The target is a bacterial 1,4-dihydroxy-6-naphthoate synthase.

Target sequence: MTSDTITLAYSVDSDDLFMFYALLEGKIPTDGLTFQHLRHDTEKLNELAVHQQVDITAVSIHAYADLTEDYLLLPHGGSIGVKYGPLVLANQPGTIEDLQGKKISIPGIKTTAYLIFKLVCPEFEPVIIPITPFEQTFTALKTGKVDAAVVIHEGNLTYAERGFAKILDLGVWWWEKTRYPLPLGGNVIRRGLGAEKIKKVSQLLRKSIQYALDHRNEVIDYLLARETRSDKLLHNRKLLDQYLSMYANRDTLEYPEAARQGIKELFRRGYDTGIISHPVTIEFAP

Starting minibinder sequence: MSELQMFGGLPKFQTPEGQKKFQALLKKFGVSKIDKWTDEQWDEFSEALADLLDELPDEEPQF

Backbone model:
Amino acid sequence: MTSDTITLAYSVDSDDLFMFYALLEGKIPTDGLTFQHLRHDTEKLNELAVHQQVDITAVSIHAYADLTEDYLLLPHGGSIGVKYGPLVLANQPGTIEDLQGKKISIPGIKTTAYLIFKLVCPEFEPVIIPITPFEQTFTALKTGKVDAAVVIHEGNLTYAERGFAKILDLGVWWWEKTRYPLPLGGNVIRRGLGAEKIKKVSQLLRKSIQYALDHRNEVIDYLLARETRSDKLLHNRKLLDQYLSMYANRDTLEYPEAARQGIKELFRRGYDTGIISHPVTIEFAP
Amino acid sequence: MSELQMFGGLPKFQTPEGQKKFQALLKKFGVSKIDKWTDEQWDEFSEALADLLDELPDEEPQF
């Protein structure tokens, strides 16, 4: 009966495939449940959640604030950062206090980068500049259209080469301010599945991650054999192993208590500053 | 590009020396032109990054 088919959406990244390999390749018993696997980029995954088109999907933690009526947060497979996050760049070294009231580019009002920066510097004139192409952000900095830029991805990697100063790492700020990891992403499960099925699925996801951790070389061999040259760094076994050790490990198996508190603290501060329009009560699946 | 950014989050790079060496490696290979790298350039960079990770002392993640 199709009511026992669970839609499971996750990214094309190696850490997501590592975590869900055992379900995808039939390595663990599923107690009569079947999974339809959907692989998409993060933007599409968030879209599926907003429209309730999947039973389980990865989302950014900021996006979850608007999903709580329809989804529970799974304790398994989450993403966290410690002392590493979005950067605040300027043409010259300075302090965050120098930026109050200034024109500052942001990647978008729904991004975690914007949320954290607004907590750091509540008063500024935002200028939305898309993440891609990153040259737009560099041009805005160089011409003085903005006094600083909040950047992720390419900006985090290229700023020194381009001659820009790092004013602040928002992941470092968050750690120093709260002593919690910065919550980046999580997996959500649709409430409509019902409590019994949610419990079974949550346990299966935990078992899938545990299987991968217990059979690490089997999964790494699988990932390397699927190589297509699109994940250039992760074609190297040593680099793949290092990447997985950080981003698909025992702490991924279940959110540590500190990470759970980090999620609560992020939402509390977001609400107190008005970025999140309503109080968020986080409900973890069992 | 996103996988390379995620390597920047490794605990080995969250020290002043680790961060300095990571940024120096990125600058040496011209990471701003990464979308134009040949397969050979990717292979050379991957080997250099793997060597750097072996060189740096282990760090315990905190949380």

Nothing here was measured: all structures and effects on binding are computed predictions.

The first mutant combines I34A, in a binder loop, with E55S, in helix 3, and is favored by the calculation. Neither position makes a lasting contact with the target before or after, and binder V31 stops resting against target L157 and T158, so the contacts do not explain the gain. Both changes enter the baseline, the best design so far, on which the next mutant is built.

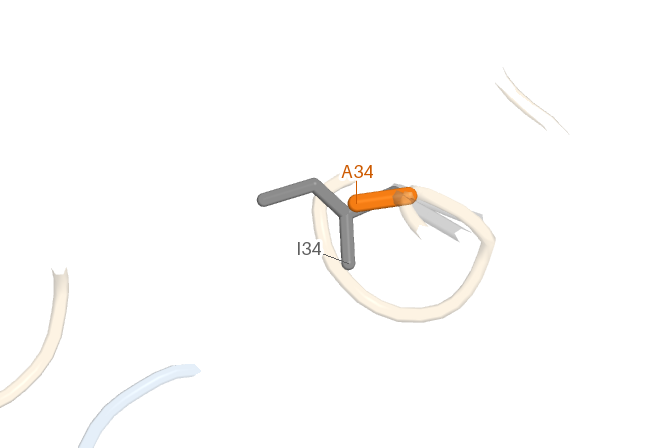
The I34A change, with the old side chain in gray and the new one in orange; target residues, blue in close-ups, are too distant to be drawn here. Throughout, dashed lines are the polar contacts of just the one model drawn; the discussion ignores those that don't recur across predictions.

Pairing L10V, in a loop, with F22L, in helix 2, is predicted to diminish binding. Binder L10 lies against target Q242 and M246, whereas the shorter valine reaches only M246. Leucine at position 22 still meets target L157, but offers less surface than the aromatic ring. The binder also shifts on the target, which suggests that the smaller side chains fit less snugly.

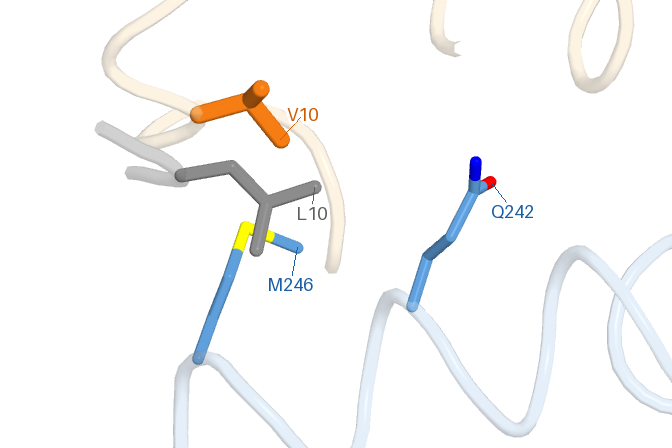
L10V beside target Q242 and M246.

L4V in helix 1 and D54L in helix 3 are together disfavored by the calculation. Valine keeps the hydrophobic contacts of binder L4 with target L157 and L233, though with less bulk. At position 54, leucine cannot replace the aspartate's salt bridge to target K238 and only grazes that lysine. Looser packing, the missing charge or both could be responsible.

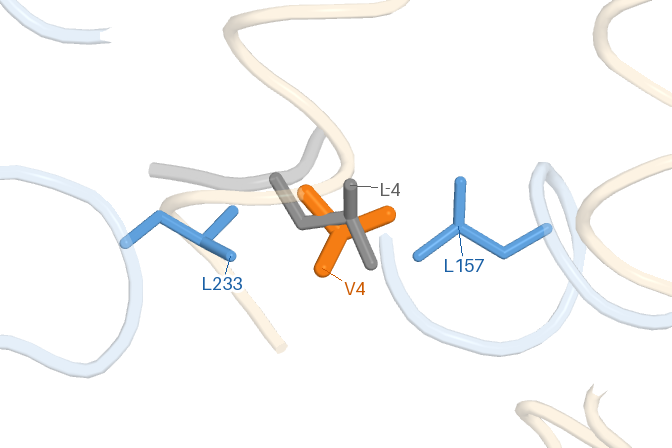
L4V with target L157 and L233.

The next mutant carries F45I in helix 3 and Q62V in the C-terminal tail, and is predicted to be deleterious. The ring of binder F45 rests on target L233, while isoleucine has no stable partner on the target. V62 keeps the contact with target W175 and adds V82 and K83. The extra packing at the tail apparently fails to make up for losses elsewhere, including the aromatic contact.

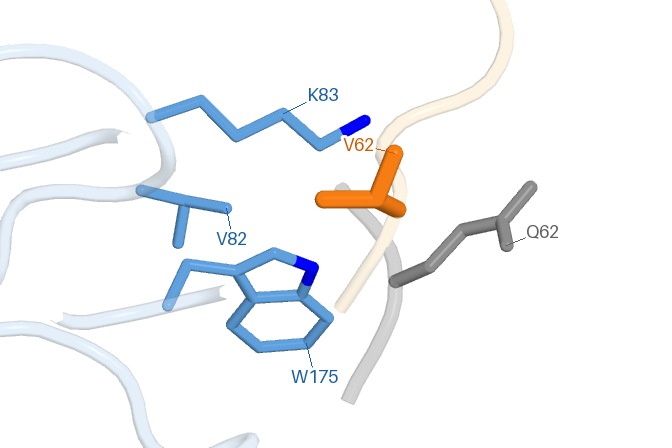
Q62V near target V82, K83 and W175.

Two loop changes, Q14K and S32E, are jointly predicted to diminish binding. Lysine trades the packing of binder Q14 against target Y84 for a hydrogen bond to the backbone of target K83. Binder S32 hydrogen-bonds to target E161, and glutamate gives up that bonding while setting one negative charge beside another. Repulsion is a plausible part of the penalty.

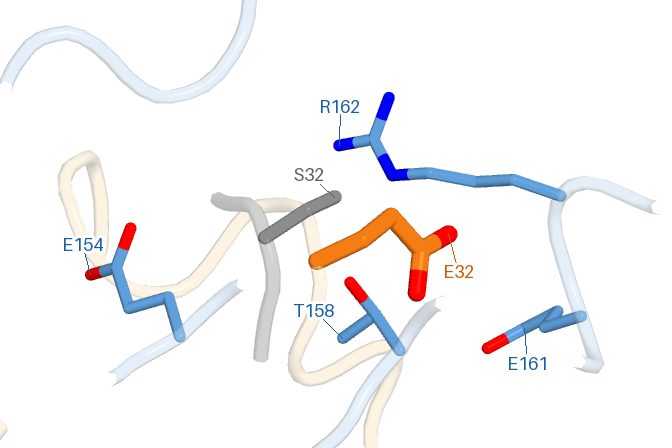
S32E among target E154, T158, E161 and R162.

With Q14E in the loop and L26Y in helix 2, the calculation disfavors the mutant. Glutamate leaves target Y84 and only brushes K83. Tyrosine meets target L157 as the leucine did, but binder L4 loses its own contact with that residue. The larger ring may disturb the packing around L157, although its effect cannot be separated from that of Q14E.

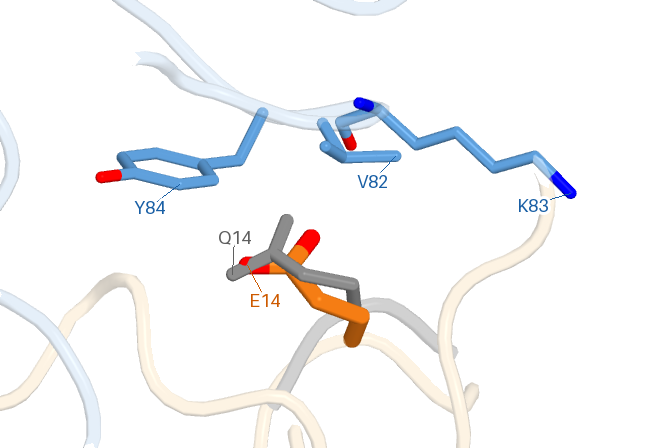
Q14E with target V82, K83 and Y84.

Combining the loop change K12L with L53F in helix 3 is predicted to be deleterious. Position 12 goes from a marginal contact with target Q242 to none that persists, and phenylalanine at 53 leans on Q242 just as leucine did. Binder Q62 also parts from target W175. These small differences offer no clear explanation.

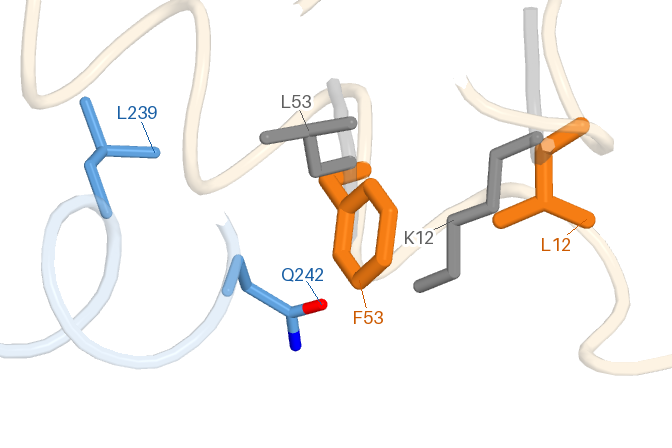
L53F and K12L, shown with target L239 and Q242.

S32N, in a loop, and S46P, in helix 3, are predicted to diminish binding sharply. Asparagine sits against target T158 and E161 but lacks the serine's hydrogen bonding to E161. Proline makes closer contact with target L233 and N236, yet binder F7 loses its hold on L233. Because proline has no backbone amide hydrogen to donate within a helix, distortion of helix 3 is a likely contributor.

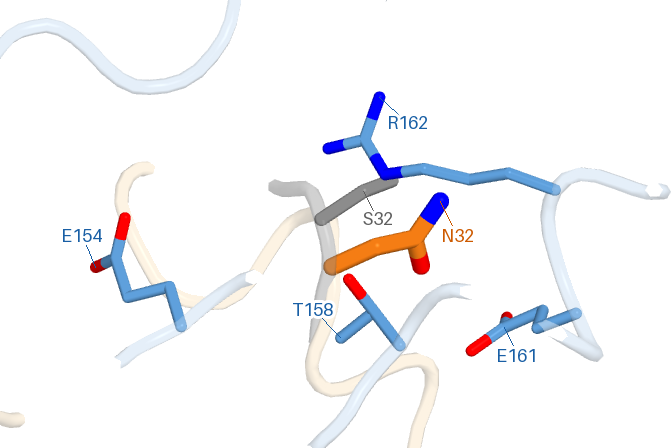
S32N alongside target E154, T158, E161 and R162.

A mutant bearing G9Y at the end of helix 1, L10H in the following loop, and S46A and D54E in helix 3 is predicted to boost binding. Where glycine hardly reached the target, tyrosine lays its ring against target Y84 and L184. Histidine preserves the leucine's packing with target Q242 and M246 and adds a hydrogen bond to Q242. A46 remains at the fringe of the interface, and E54 only skims target K238, without the aspartate's salt bridge. The new contacts point to positions 9 and 10 as the source of the gain, though neither is tested alone. All four changes join the baseline.

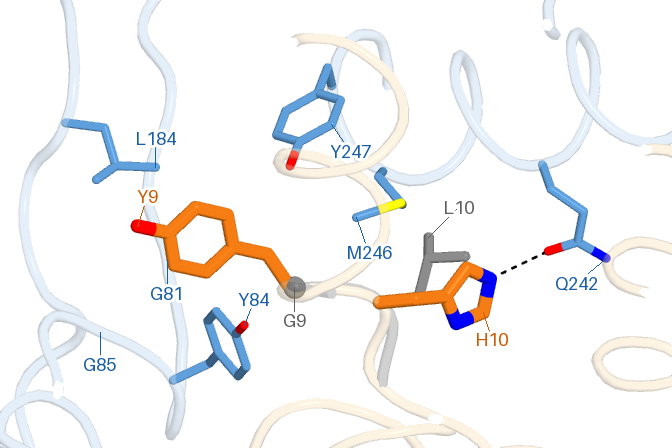
G9Y and L10H with target residues including Y84, L184, Q242 and M246.

The calculation disfavors H10L, which restores the loop's original leucine, together with E47D in helix 3. Leucine still touches target M246 but loses both the packing and the hydrogen bond with Q242. Aspartate at 47 keeps the hydrogen bond to target N236. The contacts thus suggest that the histidine matters, with a ring that can both pack and engage a polar partner.

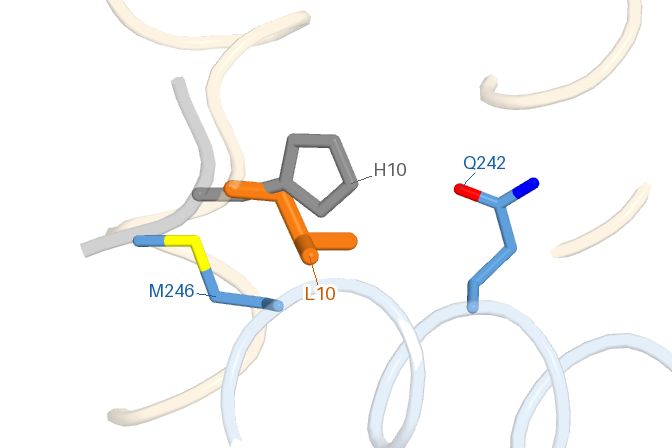
H10L next to target Q242 and M246.

G8A in helix 1 and Q19G in helix 2 are predicted to be beneficial as a pair. Neither does much directly: position 8 exchanges a glancing contact with target Y84 for one with L157, and position 19 loses its faint contact with Y84. Elsewhere, binder Q5 moves its hydrogen bond from target H153 to N156, and binder D39 gains a backbone hydrogen bond with target R229. Alanine suits a helix better than glycine and may steady helix 1, so the benefit could be indirect. The baseline takes on both changes.

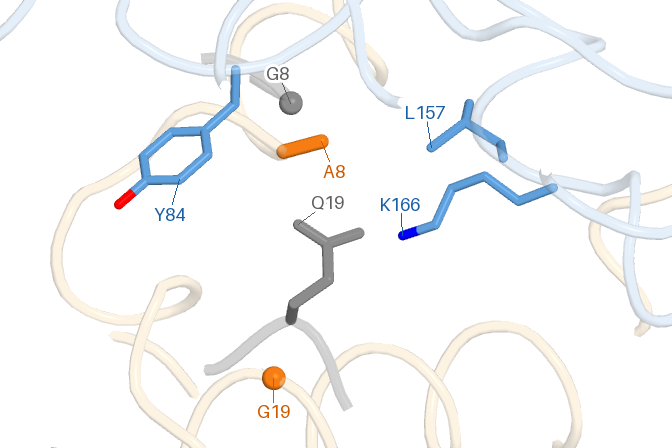
G8A and Q19G with target Y84, L157 and K166.

Next come E3R and M6A in helix 1, S32A in a loop and E54Q in helix 3, a set predicted to diminish binding. Binder E3 sits near the like charge of target D231, and arginine replaces that mismatch with salt bridges to target D13 and D231. However, A6 offers target Y243 and Y247 less surface than methionine and loses the backbone hydrogen bond with Y247. A32 drops the hydrogen bond to target E161, and Q54 lacks the salt bridge to target K238 that E54 forms in the current baseline. These losses may outweigh whatever the arginine supplies.

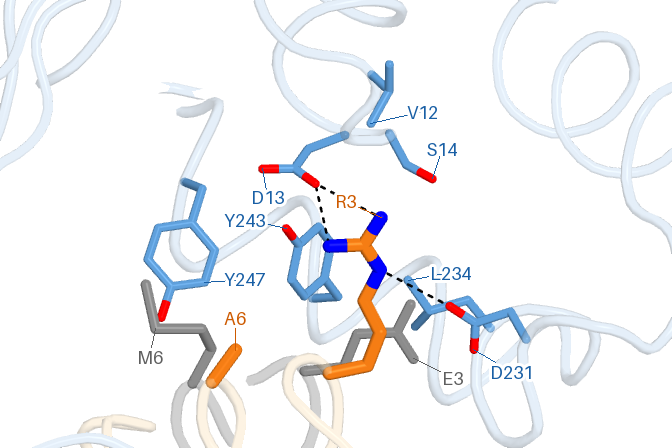
E3R and M6A with target residues including D13, D231, Y243 and Y247.

Q5L in helix 1, made along with the loop change H10N, is disfavored by the calculation. Leucine touches target H153, N156 and L157, but its nonpolar side chain cannot form the glutamine's hydrogen bond to N156. Asparagine stays against target M246 without the histidine's hydrogen bond to Q242. Contact alone seems a poor substitute for these polar interactions.

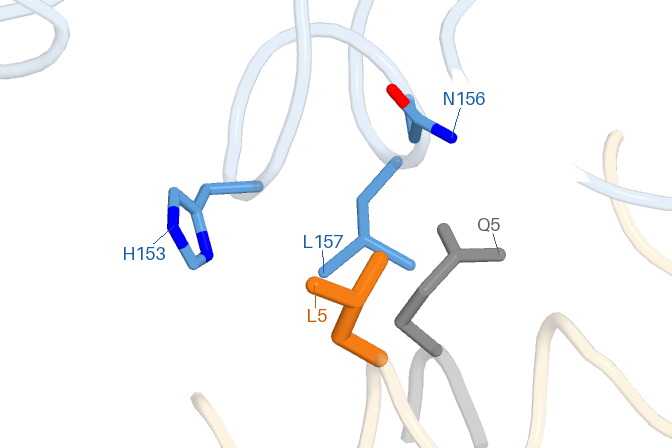
Q5L beside target H153, N156 and L157.

Changing helix 1 by M6R and Y9S is predicted to be deleterious. Arginine retains the methionine's contacts with target Y243 and Y247 and forms salt bridges to target D13 and D15. Serine keeps touching target Y84 and hydrogen-bonds to Y247, but no longer reaches V82. Binder Q5 also lets go of target N156. The new polar contacts may not repay the loss of the aromatic ring and the cost of stripping water from charged groups.

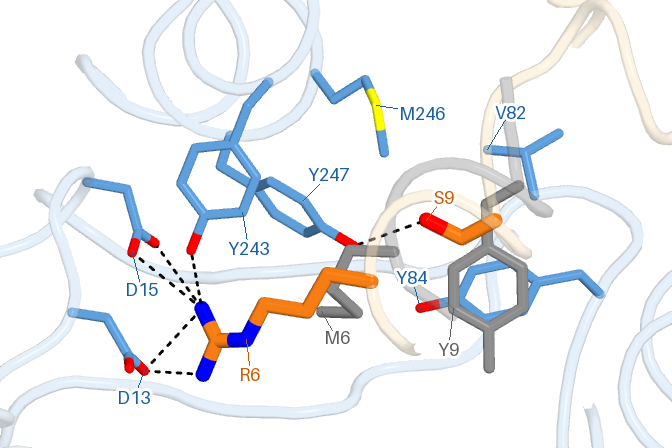
M6R and Y9S with target residues including D13, D15, V82, Y84 and Y247.

The calculation strongly disfavors a mutant with L4M, Q5L and F7V in helix 1 and A50E in helix 3. Binder F7 nestles among target L233, L234, L239, Q242 and Y243, whereas valine leaves them all and merely grazes M246. M4 loses target L233, L5 again lacks the hydrogen bond to target N156, and E50 gains a salt bridge to target K238 but leaves L239. The binder as a whole shifts. Emptying the largely hydrophobic pocket around F7 is the likeliest cause, although the other changes may share the blame.

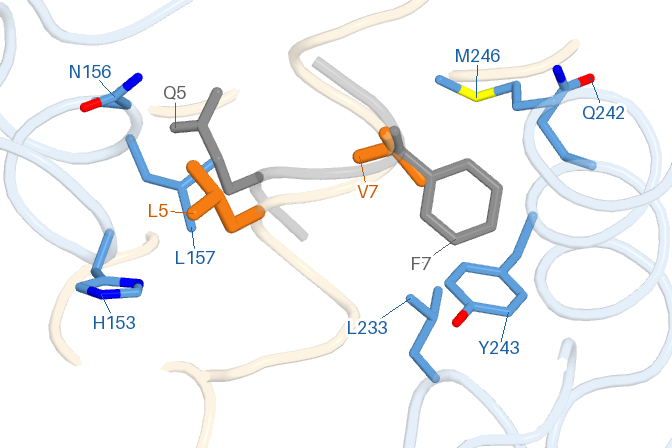
F7V and Q5L with target residues including H153, N156, L233, Y243 and M246.

Q5N in helix 1 plus H10L in the loop is predicted to diminish binding. Asparagine has the same amide as glutamine but is one carbon shorter, and it scarcely reaches target H153, N156 and L157. Leucine rests on target Q242 and M246 without a hydrogen bond. The result is consistent with position 5 needing length as well as polarity, though the loss of H10 could also account for it.

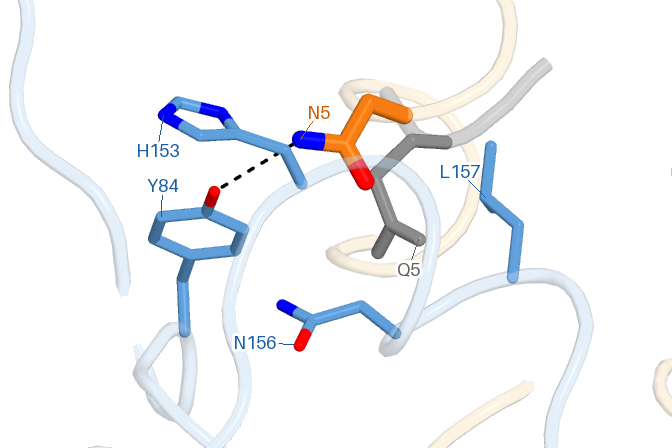
Q5N near target Y84, H153, N156 and L157.

The best design overall is the baseline that carries G8A, G9Y, L10H, Q19G, I34A, S46A, D54E and E55S. The calculation favors it by a wide margin over the starting design, and its interface is predicted with confidence.

Final sequence: MSELQMFAYHPKFQTPEGGKKFQALLKKFGVSKADKWTDEQWDEFAEALADLLESLPDEEPQF

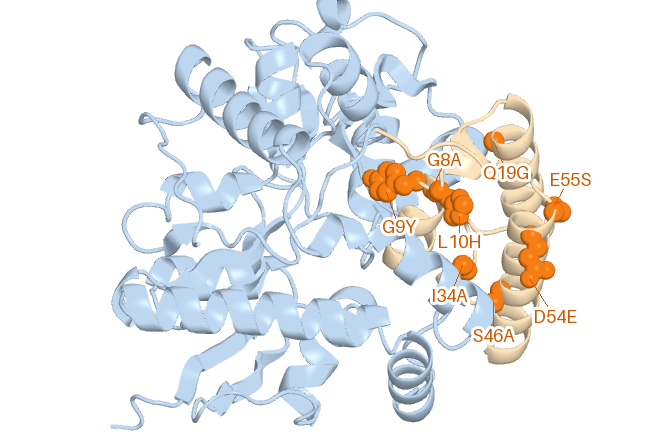
The final complex, with the target in pale blue, the binder in pale orange and the side chains that differ from the start as orange spheres.

Against this target, the predictions favor a binder with substantial hydrophobic side chains on helix 1. Binder F7 fills the pocket lined by target L233, L234, L239 and Y243, binder L4 spans target L157 and L233, and binder M6 lies against target Y243 and Y247. Aromatic rings extend this core, with binder Y9 on target V82 and Y84, binder F22 on target L157, and binder W42 and F45 on target L233.

Around the core, the favored designs use polar side chains of suitable reach: glutamine at 5 for target H153 and N156, histidine at 10 for target Q242, serine at 32 for target E161, and an acidic residue at 54 near target K238. Since every mutant combines changes, these preferences for single positions remain inferences.

The predictions argue against shrinking the core side chains, above all F7, and against placing proline within helix 3, a negative charge beside target E161, or a charged residue in place of binder Q14. They also give no support to gaining salt bridges with target D13, D15 or D231 at the expense of existing packing and hydrogen bonds.